Side-chain replacements in a minibinder against a Kerstersia CopC protein

Our target is a CopC domain-containing protein from Kerstersia, and the site of interest is a patch of strands and loops on its surface.

Here is the target sequence: MSKSRSRLAAAMLATSLLAGVHGLAQAHSHAIEQTPAPGSTVSNTPAAVAIVFDGRVELPFSTITVTGPDGQSLETGKLSYASDDRKSLTLPLPTTLAPGRYQVEWNVTSADSHKVSGQYDFTLQP

And here is our starting design, a helical minibinder of 64 residues: SVLSEAEKREMIDFATRYLTRQGNLQMLPYFLEMVRNPEKDENALAFYLDMRRREAAELAAAQQ

Structure prediction before any mutation:
Amino acid sequence: MSKSRSRLAAAMLATSLLAGVHGLAQAHSHAIEQTPAPGSTVSNTPAAVAIVFDGRVELPFSTITVTGPDGQSLETGKLSYASDDRKSLTLPLPTTLAPGRYQVEWNVTSADSHKVSGQYDFTLQP
Amino acid sequence: SVLSEAEKREMIDFATRYLTRQGNLQMLPYFLEMVRNPEKDENALAFYLDMRRREAAELAAAQQ
């Protein structure tokens, strides 16, 4: 009851310690590498879509979806970090994909709370 | 939903203190939306546990 409602003098102290140092540290995450590459044609079914960002992203606030040539979203594996630095996401794809054009849409939240999104495509031509 | 109302309150209280200390209180509205959405409360729990782990790592490093 009272303890769970107690405000947070320690939180206010911590806020004071951090307020003066975060000025220009706002970094927005940009996708700097996408696999398969945007606009590319690949001859083998890719095992995953992977996206590398120039800053850390928060996996629980992020999505990647892939739409196949038939206009339907793929049933993918679970989105996860591809590396321990939290700058890369990977989305496993089905092992068998039809030839054609695939559209990737991604939405991430950067570690500094900015939402960033993008889209690109690739073509599978075995 | 896997979270009781008491658990939600504890998670929100911790997140408020932690995000304030990190200078990242703008993240709190996104977290609150997830906590209050039964379809997203597993994501809320995942983020809460991530914050706990980050705090523990910070404390361990400071005690070096």

The target's strands bring Thr109, Ser110, Ser113 and Lys115 to the site, and its loops bring Glu58, Pro60, Phe61, Arg86, Ala111 and Asp112. Every structure and every change in binding here is computed, not measured. All replacements are in the binder, and each variant is built from and compared with the best design so far, which I call the reference.

The Arg21Glu replacement severely compromises predicted affinity for the target. Arg21, in the first helix, has no steady contact with the target, yet with glutamate there the binder cannot be placed with confidence. The charge is reversed, but the contacts do not explain the loss.

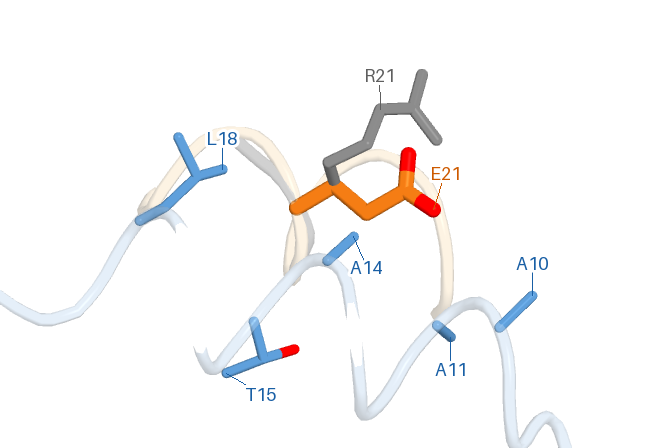
Arg21Glu laid onto the reference pose, with the old side chain gray, the new one orange, and target residues including Ala11, Ala14 and Leu18 blue. Each close-up shows one of several predicted models, with close polar atoms joined by dashes; the text follows the consensus of the predictions, so the two can differ.

With Arg17Met + Met27Leu in place, predicted binding falls steeply. Arg17, in the first helix, has no lasting target partner, while Met27, in the second, rests against the target's Phe61, Thr109 and Ser113. No reliable pose emerges. Branched leucine may fit less well than flexible methionine, though we cannot separate the two replacements.

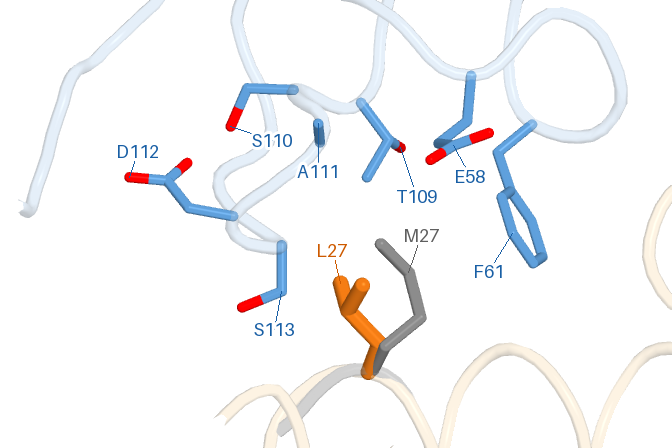
Met27Leu on the reference pose, near target Phe61, Thr109 and Ser113.

As a result of Phe47Ile + Arg54His, much of the modelled affinity is lost. Both positions are in the third helix. Phe47 lies against the target's Glu58, Pro60 and Phe61, and Arg54 forms a salt bridge with Glu58 while leaning on the target's like-charged Arg86. The variant gives up both a phenyl ring and a long cation, and either could explain its uncertain placement.

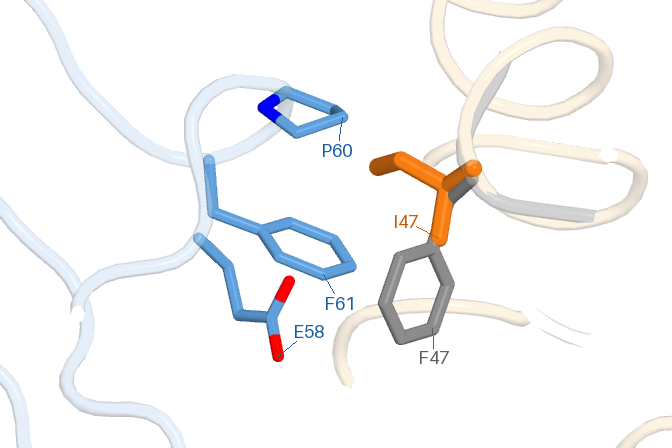
Phe47Ile on the reference pose, near target Glu58, Pro60 and Phe61.

The Arg54Tyr replacement sharply compromises computed affinity, and leaves no trustworthy pose. Tyrosine would remove the positive charge beside the target's Arg86, but it cannot form a salt bridge with Glu58. That suggests the bridge is worth more than the nearby repulsion costs.

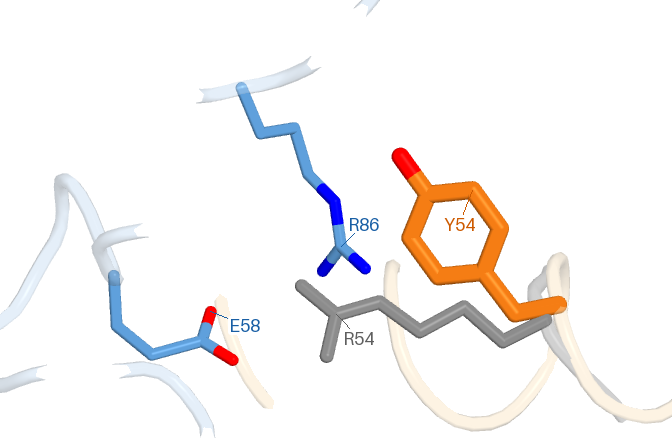
Arg54Tyr on the reference pose, near target Glu58 and Arg86.

With Thr20Gln in place, predicted binding falls, though less drastically. Thr20 sits in the first helix without a consistent target contact, and the glutamine variant has no settled pose, so the contacts offer no reason.

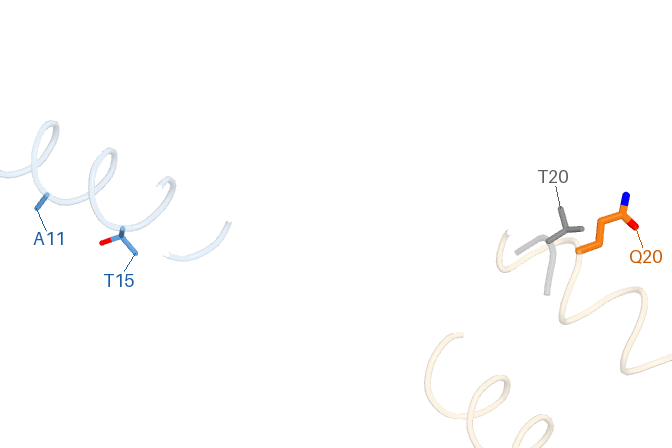
Thr20Gln, with target Ala11 and Thr15.

As a result of Phe47Tyr, a great deal of predicted affinity is lost. Tyrosine adds only a hydroxyl to the ring that meets the target's Glu58, Pro60 and Phe61, yet the binding mode becomes uncertain. There may be no room for that group, or no partner to repay the cost of taking it out of water.

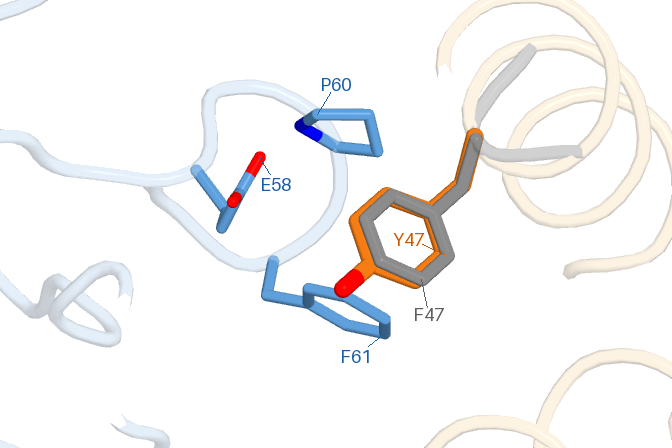
Phe47Tyr on the reference pose, near target Glu58, Pro60 and Phe61.

The Tyr30Gln + Phe31Asp pair greatly weakens modelled affinity. In the second helix, Tyr30 lies across the target's Phe61, Thr109, Ser113 and Lys115 and hydrogen bonds to the Ser113 backbone, while the binder's Phe31 just grazes Phe61. The variant cannot be placed reliably. Trading both rings for polar groups probably strips cover from Phe61, but the share of each is unknown.

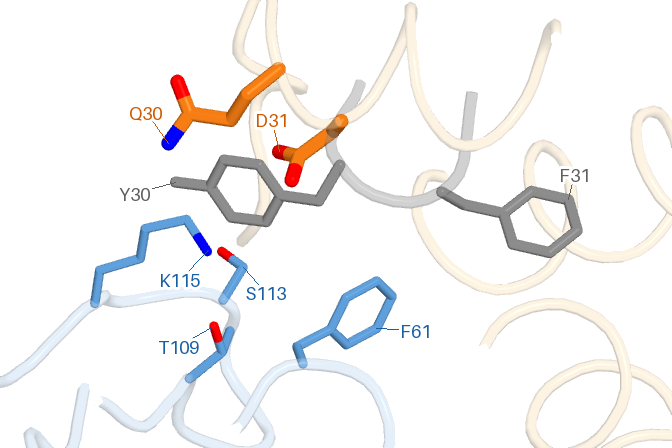
Tyr30Gln + Phe31Asp on the reference pose, near target Phe61, Thr109, Ser113 and Lys115.

With Asp13Val + Met27Val in place, computed binding drops a long way, and the pose is again in doubt. Asp13, in the first helix, makes no steady target contact. Valine may be too short to reach the target's Phe61, Thr109 and Ser113 as Met27 does. That would fit the leucine result, although neither variant changes position 27 alone.

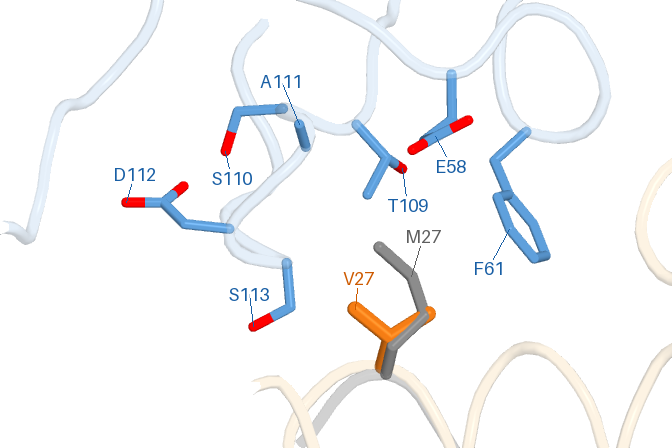
Met27Val on the reference pose, near target Phe61, Thr109 and Ser113.

As a result of Asn24Asp, predicted affinity suffers a large loss. Asn24, in the loop between the first two helices, hydrogen bonds to the backbone of the target's Ala111 and rests on Asp112. Aspartate has nearly the same shape, but yields no convincing pose. It lacks the amide's hydrogen bond donor and would put a negative charge beside Asp112, both plausible penalties.

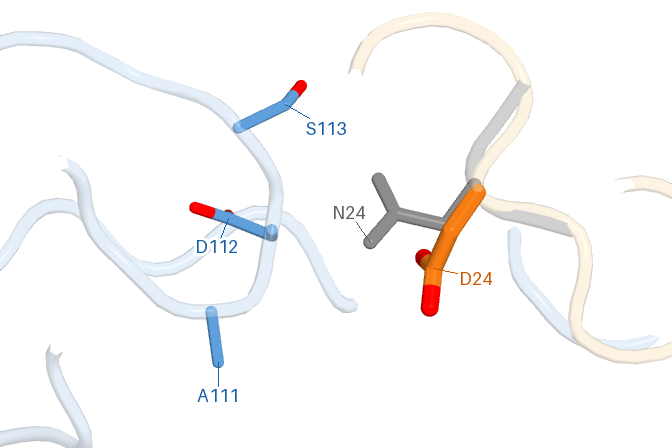
Asn24Asp on the reference pose, near target Ala111, Asp112 and Ser113.

The Gln26Gly + Leu59Glu pair boosts predicted affinity for the target. Position 26, in the second helix, only brushes the target's Ser113 before and after, and position 59, in the third, has no steady contact either way. Elsewhere, the binder's Asn24 stops resting on the target's Asp112. None of this clearly explains the gain or singles out one replacement. Both are carried forward in the new reference.

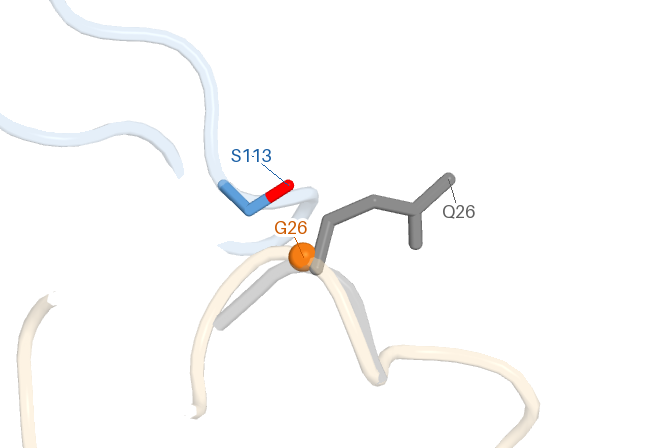
Gln26Gly, with target Ser113.

With Asn24Trp in place, modelled binding falls far below that reference. Asn24 still holds the backbone of the target's Ala111, whereas the tryptophan variant finds no dependable pose. Taken with aspartate, this suggests that the loop needs a small, neutral hydrogen bond donor.

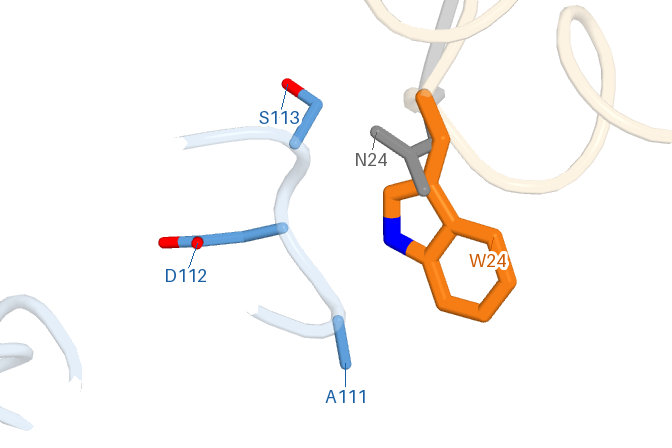
Asn24Trp on the reference pose, near target Ala111, Asp112 and Ser113.

As a result of Phe47Asn, much of the computed affinity is lost, along with any clear placement. A short polar amide is probably a poor substitute for a broad nonpolar face against the target's Pro60 and Phe61.

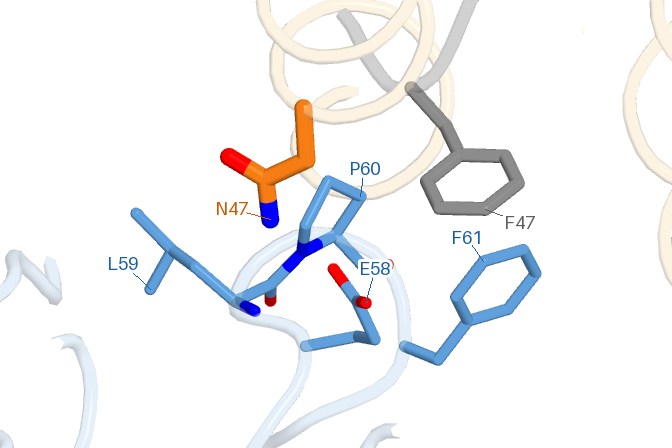
Phe47Asn on the reference pose, near target Glu58, Pro60 and Phe61.

The Arg54Lys replacement badly compromises predicted affinity. Lysine keeps the positive charge, yet there is no credible pose in which to find the salt bridge to the target's Glu58. Since tyrosine also fares poorly, I infer that arginine's reach and its flat, hydrogen bonding guanidinium group matter beyond charge alone.

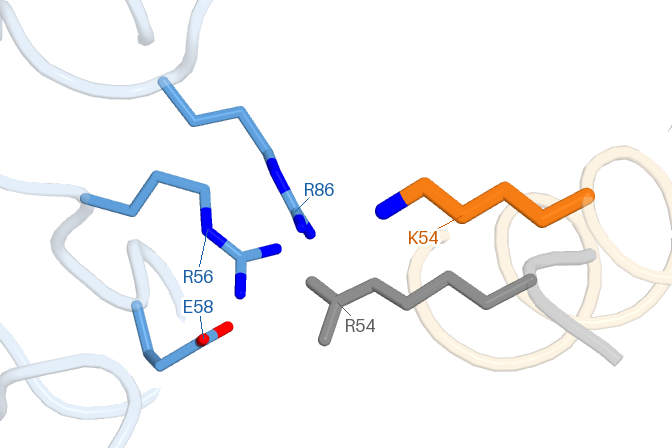
Arg54Lys, with target Arg56, Glu58 and Arg86.

With Tyr30Leu + Arg54Lys in place, expected binding falls sharply, and the pose is unresolved. Leucine has neither tyrosine's ring nor a polar group to offer the target's Ser113 backbone. But Arg54Lys is very costly on its own, so we learn little about the leucine.

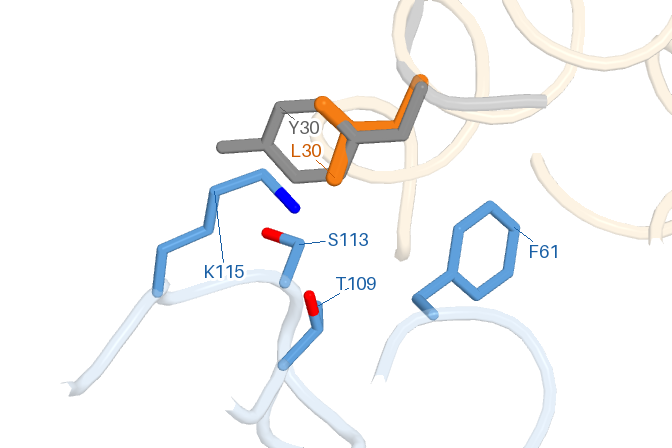
Tyr30Leu on the reference pose, near target Phe61, Thr109, Ser113 and Lys115.

As a result of Phe47Met, predicted affinity is heavily reduced. Methionine is nonpolar and adaptable, but the variant settles into no reliable pose. The target's surface at Glu58, Pro60 and Phe61 seems to call for a flat, rigid ring as well as hydrophobicity.

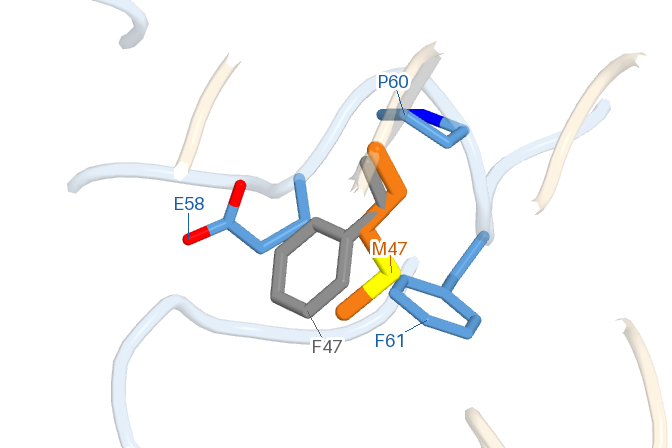
Phe47Met on the reference pose, near target Glu58, Pro60 and Phe61.

The Phe47Tyr replacement, now made in the current reference, again severely compromises modelled affinity. Defined packing against the target's Glu58, Pro60 and Phe61 gives way to an uncertain pose, so the hydroxyl appears unwelcome in both backgrounds.

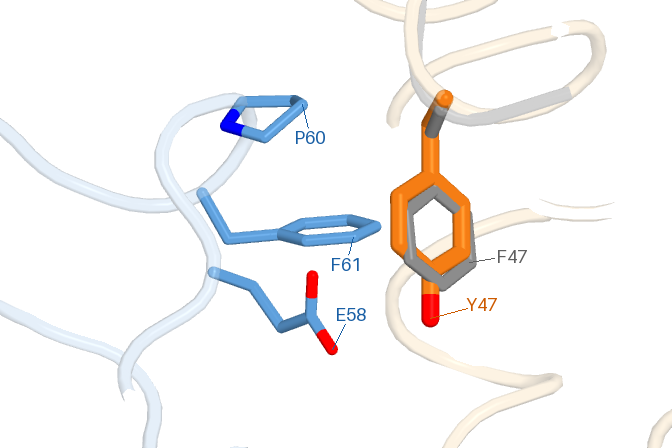
Phe47Tyr on the current reference pose, near target Glu58, Pro60 and Phe61.

With Leu32Ile in place, predicted binding rises. Neither side chain at this second-helix position keeps contact with the target, so the interface gives no direct explanation. Moving the branch point might adjust the binder's own packing. Ile32 joins Gly26 and Glu59 in the reference.

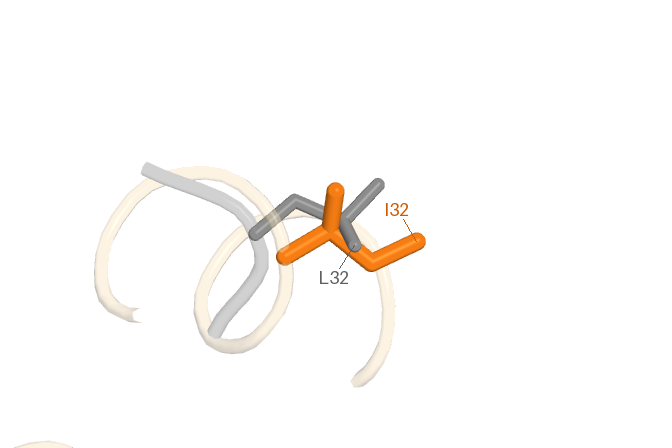
Leu32Ile, with no target residue close enough to be drawn.

As a result of Tyr30Asp + Asp50Glu, a large part of the computed affinity is lost. Asp30 still touches the target's Phe61 and forms a salt bridge with Lys115, but tyrosine's packing on Thr109, Ser113 and Lys115 is gone, as is its bond to the Ser113 backbone. In the third helix, Asp50 sits near the target's like-charged Glu58, whereas Glu50 has no steady contact, and the binder's Asn43 gains packing on the target's Pro60. These apparent benefits may be outweighed by the lost ring and hydrogen bond, though neither replacement is isolated.

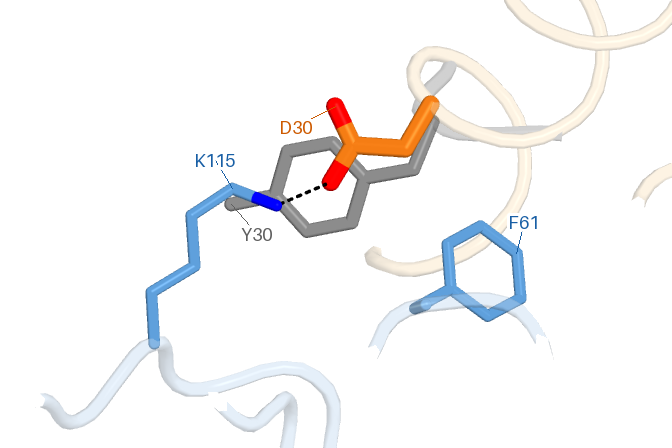
Tyr30Asp, with the reference binder laid onto the new pose, near target Phe61 and Lys115.

The Tyr30His replacement boosts predicted affinity for the target. Histidine keeps the packing against the target's Phe61, Ser113 and Lys115 and the hydrogen bond to the Ser113 backbone, giving up only Thr109. The binder's Asn43 also gains packing on the target's Pro60. A smaller polar ring may let the binder seat better while preserving what aspartate could not. This replacement is kept.

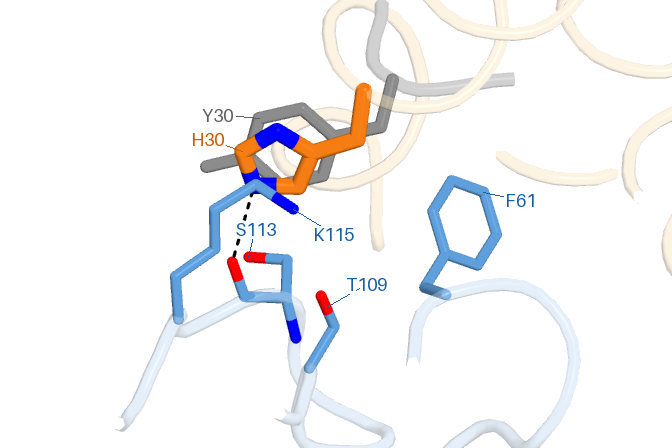
Tyr30His, with target Phe61, Thr109, Ser113 and Lys115.

The best design overall therefore carries Gln26Gly + Tyr30His + Leu32Ile + Leu59Glu. It is predicted to bind far better than the start, and its interface is modelled with confidence.

Here is its sequence: SVLSEAEKREMIDFATRYLTRQGNLGMLPHFIEMVRNPEKDENALAFYLDMRRREAAEEAAAQQ

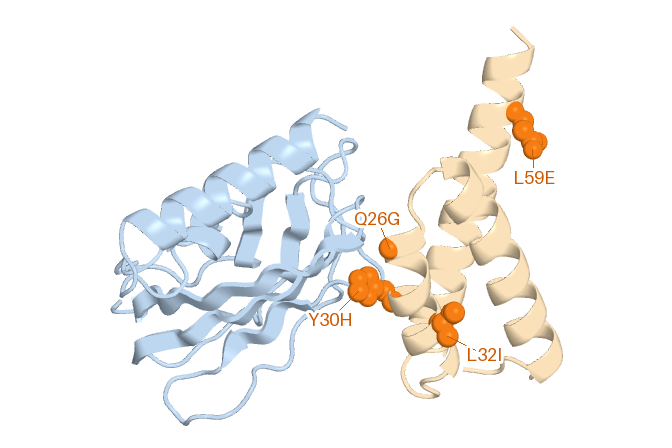
The whole final complex, with the target pale blue, the binder pale orange, and the side chains that differ from the start as orange spheres.

So what does this target want from a binder? The predictions favor nonpolar cover for its Phe61, supplied by the binder's Met27, His30, Phe31, Met34 and Phe47, and for its Pro60, supplied by Asn43, Ala46 and Phe47. Around that patch, the binder's Asn24, His30 and Asn43 hydrogen bond to the target backbone at Ala111, Ser113 and Pro60, respectively, and Arg54 pairs with the target's Glu58.

In the binder, the clearest predicted preferences are a plain phenyl ring at 47, arginine at 54, a small neutral amide at 24 and a compact, hydrogen bonding ring at 30. Methionine at 27 also looks worth keeping, on the evidence of paired replacements only. For reasons the contacts do not reveal, the predictions also favor Gly26 together with Glu59, isoleucine at 32, and the original Thr20 and Arg21. They advise against an acid or a bulky ring at 24, and against trusting a replacement because it looks conservative: tyrosine or methionine at 47 and lysine at 54 each carry a large predicted cost.